Student: The target is the RhuM protein, with this sequence: MKRDIIIIEDKAVSVTGNDLWMTATEIAGLFHTTVPAVNAAIRAVRKSDVLNDYEVCRYMQLENGLYADVYALEIIIPVAFRLNTYNTHLFRTWLVGKALAKEKRQAYVMFIQNGKSGYC

The starting binder is a nanobody: QVQLVETGGGLVQPGGSLRLSCTASGFDFEDYYMNWVRQAPGKGLEWLSSISPIHGHTLYADSVKGRFTISRDNAKNTLYLQMNSLQPDDTAVYFCAKALGFDYAYPFDYWGQGTQVTVSS

Co-folded model of the target and the binder:
Amino acid sequence: MKRDIIIIEDKAVSVTGNDLWMTATEIAGLFHTTVPAVNAAIRAVRKSDVLNDYEVCRYMQLENGLYADVYALEIIIPVAFRLNTYNTHLFRTWLVGKALAKEKRQAYVMFIQNGKSGYC
Amino acid sequence: QVQLVETGGGLVQPGGSLRLSCTASGFDFEDYYMNWVRQAPGKGLEWLSSISPIHGHTLYADSVKGRFTISRDNAKNTLYLQMNSLQPDDTAVYFCAKALGFDYAYPFDYWGQGTQVTVSS
């Protein structure tokens, strides 16, 4: 199954598409940190957040034929805020920029603060 | 130094049950996929089951699916295999195995001495 990822190159953040799922190793590479650090951050997010595991994590067969846990953007974002590296700073700055650019569509749209999809 | 110690094997009658344990030391158990494999007399190794480190997602070989249940207790650094509906062809030495890397259940870099399971009338 094809999946999308986040890339940071030449201090620029981009995504390859809308179906974003990354392994812990890919997240560690993205943020220039270790897999144990990423895993610790993921555990902390799960412990302190009401996120539903089935919506933010999948166990899927990757292109190499092997099964791995992969994580959605809803986990990758808080992980980026829990880790302190140059690349997490770039990612957070990029994310804030995207959020502010989308504010122009805000005309009396009443965003549901907790989301409307199956958060636990 | 990495150690994996399997216990809980023994002699059981067909249809019976056993629970195997694997106590891990010398590495951060909670960060690694863990596996159960077995070797029947005169045969090669057969992978049985894997469990992921954080979410505990499991995968089973068809030969044991529905009868065996893998689980882990990260606080006790212990891996388990509950084996139900045992049959004579489940007779083997059972090993727990540690994944080499972080993302996948294999390849393995360490396994224990194994524990003998014998299913016989």

Where do they meet?

Tutor: The structures and outcomes here all come from computation, not experiment. Numbering runs sequentially along each chain, without an antibody scheme. The target's site has a helical part, including V35, P36, N39, I42, R43 and R46, and a strand part, including C57, Y59, L62, Y67, D69 and Y71. The binder's CDR1 and CDR2 reach both parts, while CDR3 touches target T25, V35 and the stretch around Y67.

Student: The first step changes the binder from I to S at position 54 and H to M at position 57. What happens?

Tutor: Predicted affinity is far lower than for the start. In CDR2, I54 rests against target N39, I42 and R43, while H57 touches target Y59 and hydrogen-bonds to D69. Serine offers much less nonpolar surface, and methionine lacks histidine's polar ring. The variant has no reliable pose, and neither mutation can be singled out.

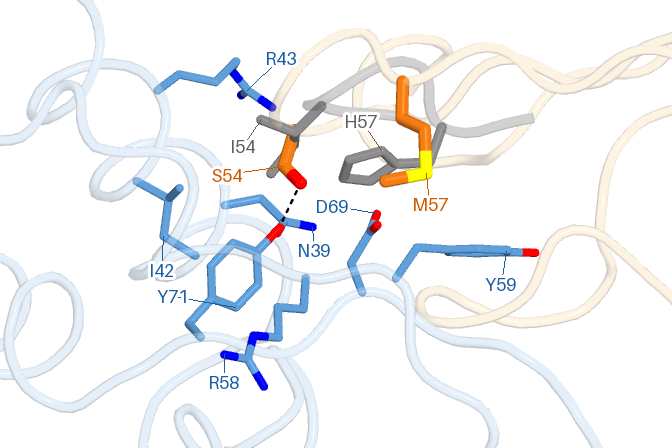
I to S at position 54 and H to M at position 57, with old side chains gray, new ones orange, and target residues including I42, Y59 and D69 blue. Throughout, dashed lines are the polar contacts of just the one model drawn; the description keeps to bonds found in a majority of the models.

Student: What about Y to N at position 104?

Tutor: That lowers predicted affinity. This CDR3 tyrosine lies against target L62, L66, Y67 and A68 and hydrogen-bonds to N64. The new contacts are uncertain, but asparagine is probably too small and polar to cover that largely hydrophobic patch.

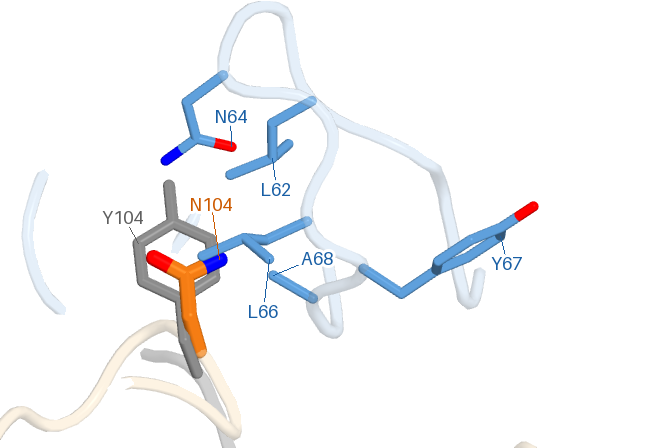
Y to N at position 104, beside target L62, N64, L66 and Y67.

Student: And L to G at position 59 with D to S at position 103?

Tutor: Predicted affinity is much lower. L59 in CDR2 touches target Y67, and D103 in CDR3 hydrogen-bonds to the side chain and backbone of target T25. Shortening both may give up those contacts, though there is no dependable pose to confirm it.

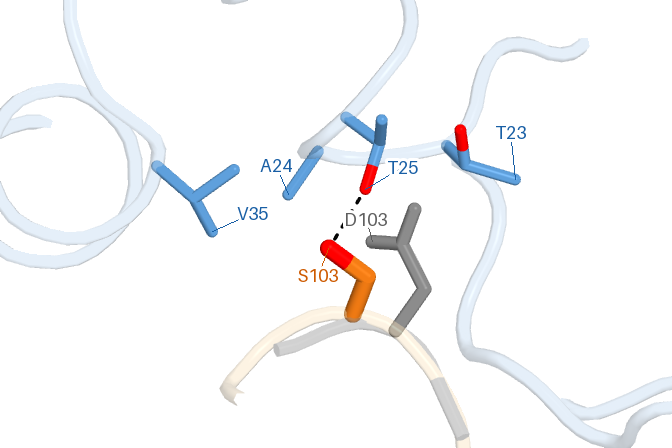
D to S at position 103, near target T23, A24 and T25.

Student: Suppose H to M at position 57 comes with F to V at position 102.

Tutor: The pair gives far lower predicted affinity. Besides replacing the histidine that meets target Y59 and D69, it removes a CDR3 ring from target V35 and P36. Valine may not reach them, but the model cannot place this variant with confidence.

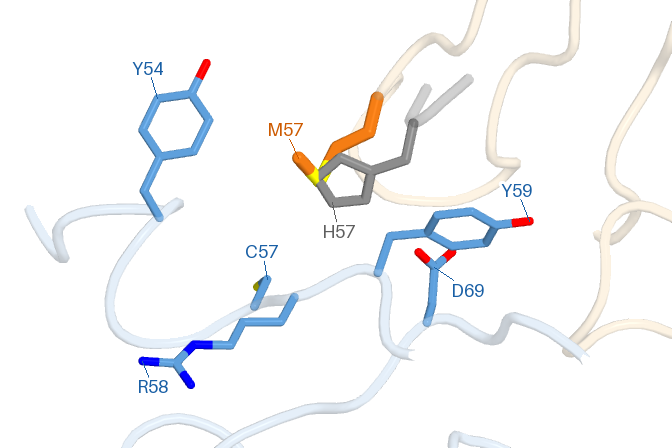
H to M at position 57, with target C57, Y59 and D69.

Student: How do I to W at position 54 and Y to F at position 106 fare?

Tutor: Predicted affinity is lower. Y106 in CDR3 only grazes target L66, whereas I54 sits against the target's helix at N39, I42 and R43. That makes bulky tryptophan the likelier cause, although the pose is unresolved.

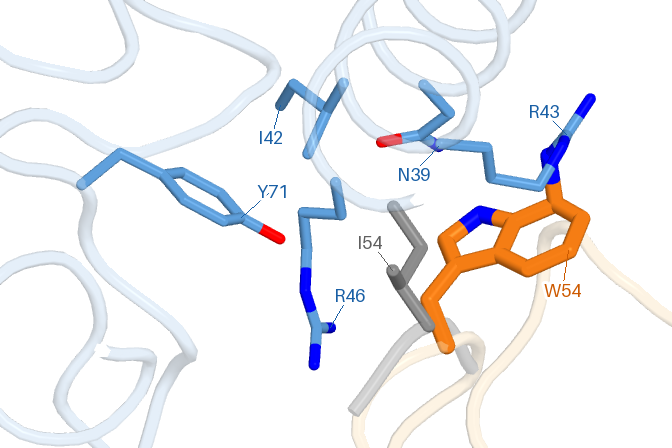
I to W at position 54, beside target N39, I42 and R43.

Student: What about H to R at position 55 and L to I at position 59?

Tutor: Predicted affinity is about the same, so the start remains the running best. H55 in CDR2 touches target R46, C57 and Y71. Arginine forms salt bridges with target D53 and D69, but sits near the like-charged R46, and binder H57 loses its hydrogen bond. These effects may cancel. Position 59 meanwhile trades target Y67 for Y59.

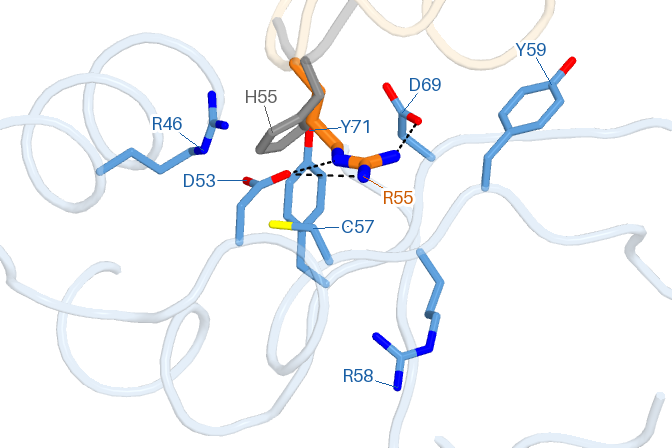
H to R at position 55, among target R46, D53, D69 and Y71.

Student: And H to G at position 57 alone?

Tutor: Predicted affinity is higher, and this becomes the running best. Glycine gives up target Y59 and D69 and merely brushes C120. Binder Y33 now bonds to the side chain of target D69 instead of its backbone, binder L59 moves from target Y67 to Y59, and binder H55 loses its bond to target Y71. The neighbours may settle more comfortably, but the contacts do not clearly explain the gain.

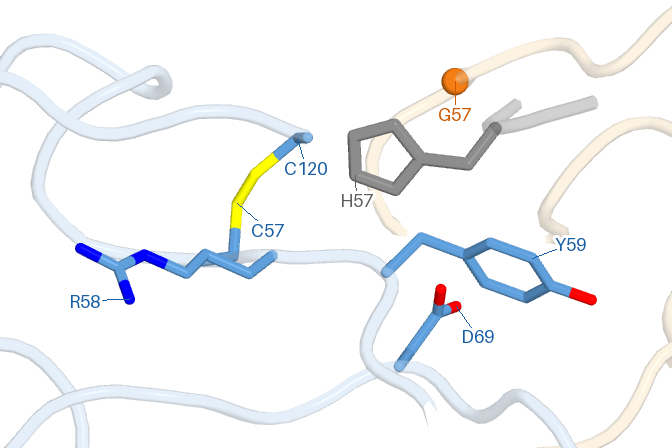
H to G at position 57, with target Y59, D69 and C120.

Student: With G57 carried forward, what do S to N at position 52 and D to Y at position 103 do?

Tutor: They lower predicted affinity sharply. S52 in CDR2 hydrogen-bonds to target D69, and binder D103 bonds to target A24, T25 and D69. Larger side chains could disturb either arrangement, but no trustworthy pose shows which.

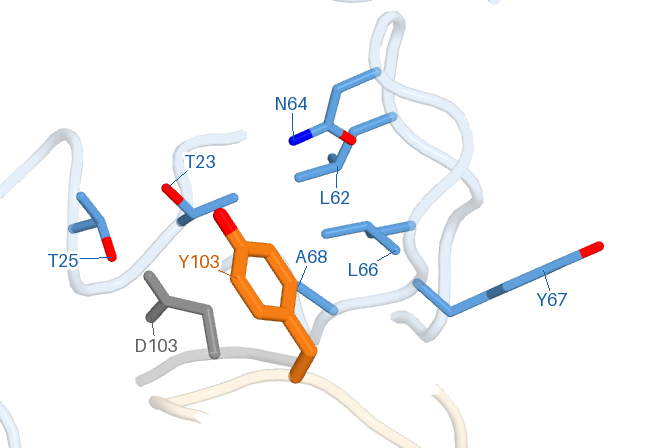
D to Y at position 103, with target T25, L62, L66 and Y67.

Student: What follows from I to T at position 54 and F to S at position 102?

Tutor: Predicted affinity comes out lower. Threonine keeps target N39 and I42 and adds a hydrogen bond to Y71, but loses R43. Serine only skims target V35 and N39, where phenylalanine covered V35 and P36. Binder D31 also loses its bond to target N39. The helix seems to prefer fuller nonpolar cover.

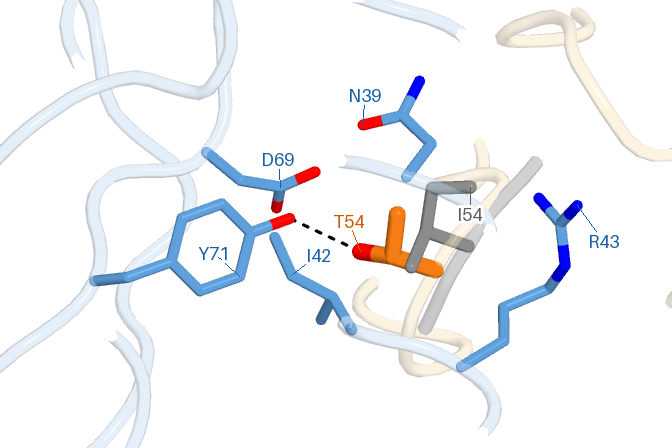
I to T at position 54, near target N39, I42, R43 and Y71.

Student: And L to G at position 59 with A to G at position 105?

Tutor: Far lower predicted affinity results. Binder L59 leans on target Y59, which A105 in CDR3 touches lightly. Two glycines remove that surface and may loosen the loops, though the resulting pose is uncertain.

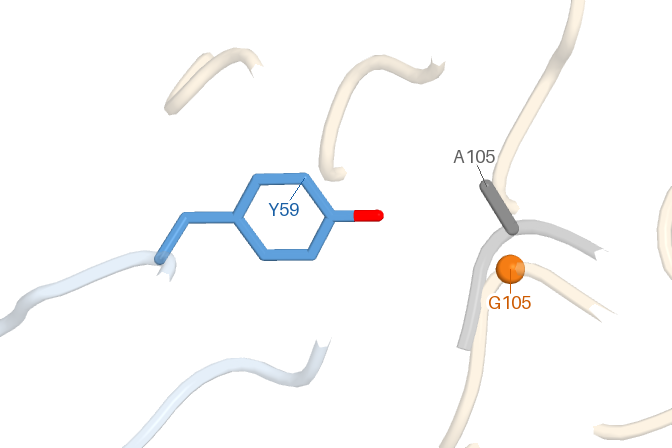
A to G at position 105, beside target Y59.

Student: What does I to S at position 54 do by itself?

Tutor: Predicted affinity is far lower, and no convincing pose emerges. Isoleucine's contact with target N39, I42 and R43 therefore looks important. This mutation could also account for the first step, although the background differs.

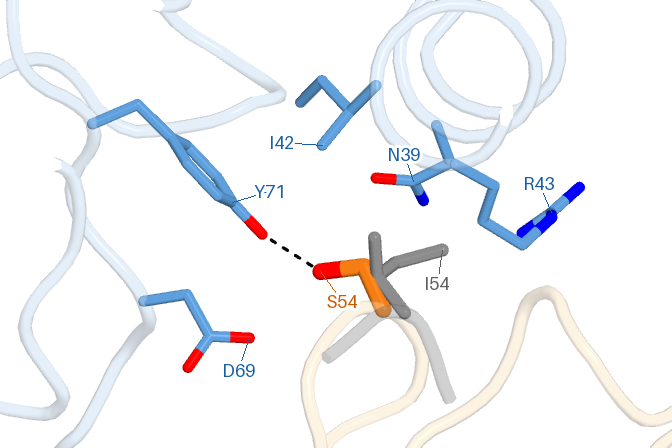
I to S at position 54, with target N39, I42 and R43.

Student: How about H to F at position 55 and D to E at position 103?

Tutor: Predicted affinity is higher, and both join the running best. Phenylalanine gives up histidine's hydrogen bond to target D69, but keeps R46, C57 and Y71 and adds I42, D53 and V56. Glutamate still touches target T25, without aspartate's hydrogen bonds. Elsewhere, binder S50 gains a bond to target Y59, while binder E30 loses a salt bridge to target R43 and binder D31 a bond to target N39. A hydrophobic ring plausibly suits the pocket around position 55, but the credit belongs to the pair.

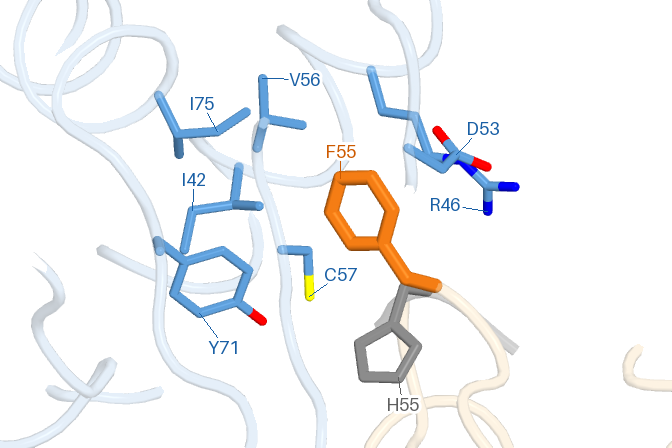
H to F at position 55, among target I42, R46, V56, C57 and Y71.

Student: From there, what about D to G at position 31 and G to K at position 57?

Tutor: Predicted affinity is much lower. D31 in CDR1 forms a salt bridge with target R43, which glycine cannot do. Lysine puts a long, positive side chain where glycine hardly met target Y59. The added net positive charge may suit this arginine-bearing site poorly, but the pose is too uncertain to say.

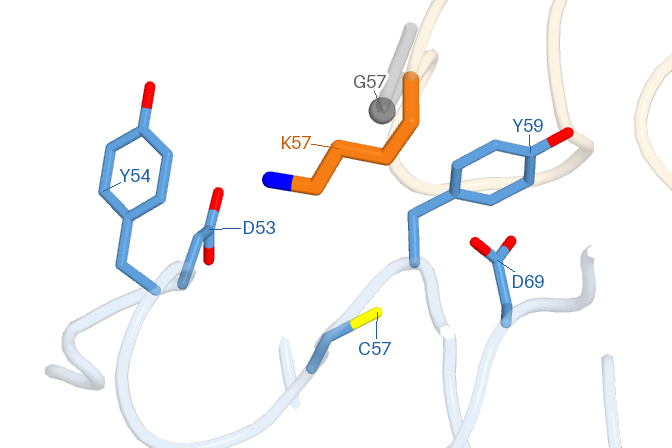
G to K at position 57, near target D53, Y54, Y59 and D69.

Student: And G to H at position 57, restoring the starting residue?

Tutor: Predicted affinity is essentially unchanged, so glycine stays. Histidine touches target Y54, C57 and Y59, where glycine only grazed Y59. Binder E30 regains its salt bridge to target R43 but loses a backbone bond there, and binder Y104 bonds to target N64. Extra contacts need not help, and glycine's earlier advantage seems to depend on its surroundings.

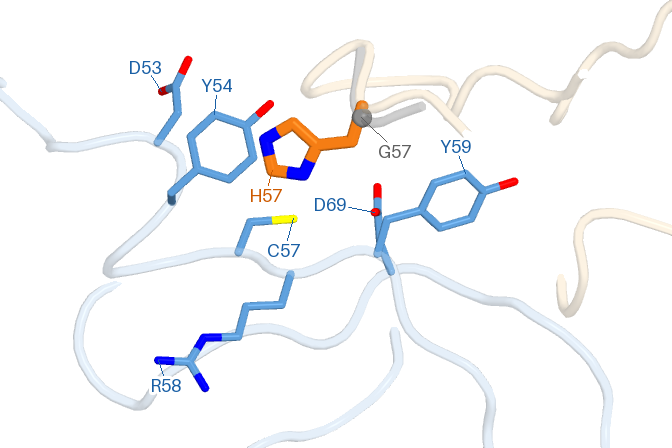
G to H at position 57, beside target Y54, C57 and Y59.

Student: What of S to Y at position 50 and T to I at position 58?

Tutor: These CDR2 mutations give far lower predicted affinity. S50 hydrogen-bonds to target Y59, which binder T58 scarcely reaches. A tyrosine at position 50 might crowd that ring, though no reliable structure supports the idea.

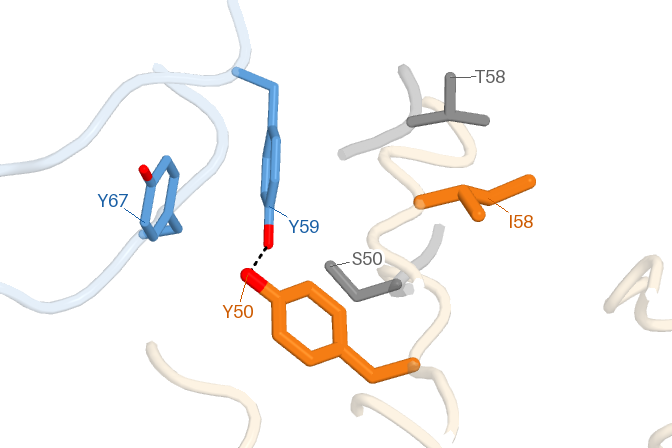
S to Y at position 50 and T to I at position 58, with target Y59 and Y67.

Student: Then I to F at position 54 with F to H at position 55?

Tutor: Predicted affinity is far lower. F54 keeps target N39 and a backbone bond to R46, but loses I42 and R43. Binder H55 bonds to target D69 while leaving I42, D53, V56 and Y71. The new polar contact apparently cannot replace the lost nonpolar fit.

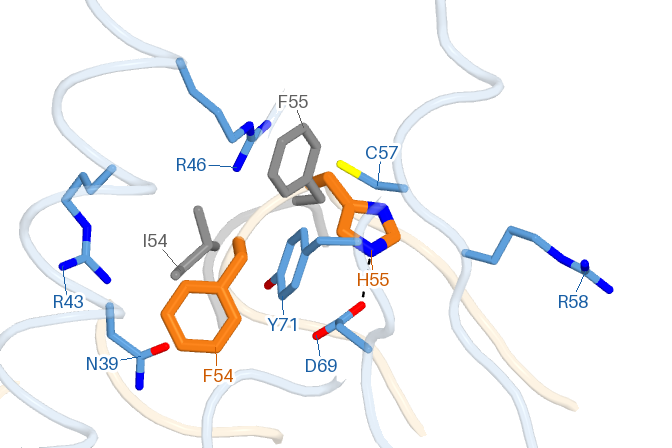
I to F at position 54 and F to H at position 55, near target N39, R46, D69 and Y71.

Student: And I to W at position 54 with F to V at position 55?

Tutor: Again predicted affinity is much lower. Tryptophan also loses target I42 and R43 despite its size, and valine reaches only target C57 and D69, leaving most of phenylalanine's pocket. Shape seems to matter as well as hydrophobicity.

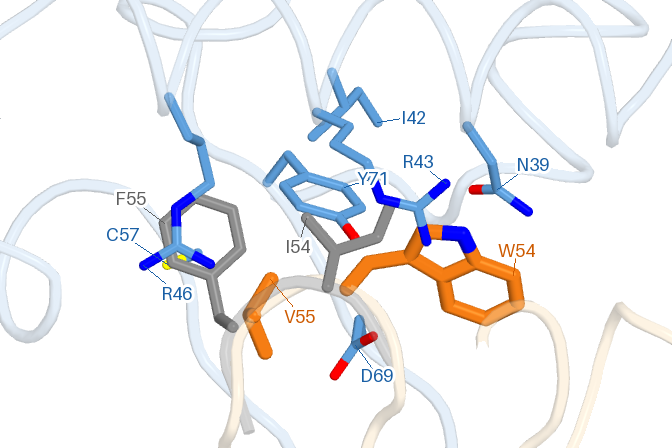
I to W at position 54 and F to V at position 55, with target N39, I42, C57 and D69.

Student: What about G to I at position 57 and E to Y at position 103?

Tutor: Predicted affinity is higher, making this the running best. Isoleucine lies along target C57, R58 and Y59, where glycine offered almost nothing. Position 103 leaves target T25, and its ring meets target L62, L66 and Y67. The pose shifts: binder D31 regains target P36 and N39, and target Y59 exchanges binder Y33 and S50 for Y104. Both mutations plausibly add nonpolar cover, but their effects are not separated. Tyrosine at 103 also appears in a losing pair earlier, so its partner or background probably matters.

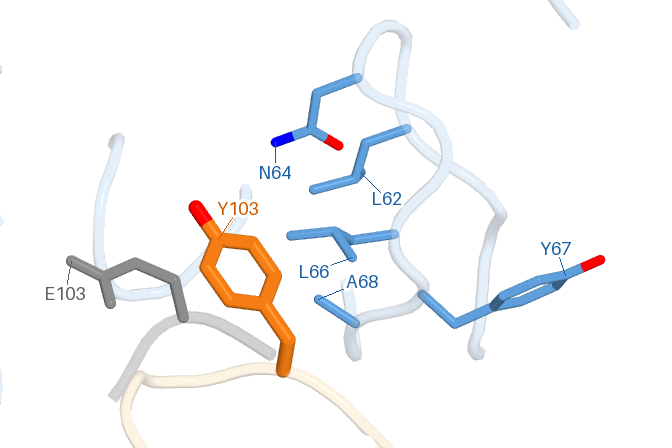
E to Y at position 103, with the old binder laid onto the new pose, beside target L62, L66 and Y67.

Student: Which design is best overall?

Tutor: The one carrying F55, I57 and Y103, which has a confidently modelled interface and far higher predicted affinity than the start: QVQLVETGGGLVQPGGSLRLSCTASGFDFEDYYMNWVRQAPGKGLEWLSSISPIFGITLYADSVKGRFTISRDNAKNTLYLQMNSLQPDDTAVYFCAKALGFYYAYPFDYWGQGTQVTVSS

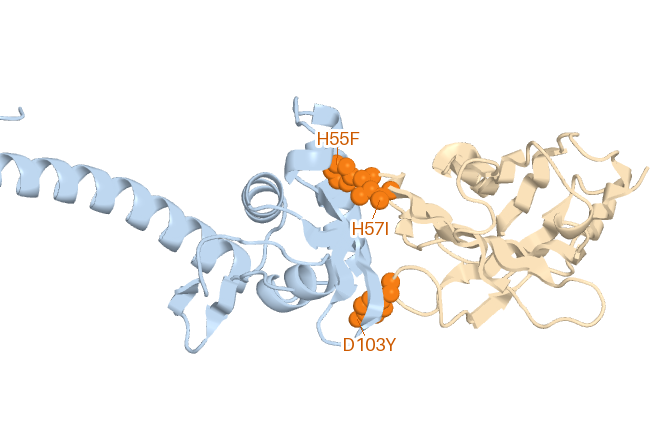
The whole final complex, with the target pale blue, the binder pale orange, and side chains that differ from the start as orange spheres.

Student: So what does this target want from a binder?

Tutor: The predictions favor a well-fitted hydrophobic CDR2: isoleucine at 54 against the target's helix, phenylalanine at 55 beside target V56, C57 and Y71, and isoleucine at 57 and leucine at 59 by target Y59, though position 57 is more tolerant. In CDR3 they favor aromatic rings, with F102 on target V35 and Y103 and Y104 over the strands around target Y67. The best design also keeps polar partners, binder D31 for target R43 and binder Y33 and S52 for target D69.

The evidence is most direct for I54 and Y104, since most other preferences rest on paired mutations. The predictions argue against small polar or bulky aromatic residues at 54, smaller side chains at 55, 59, 102 or 104, extra bulk at 50 or 52, and removing the acid at 31 while adding lysine at 57.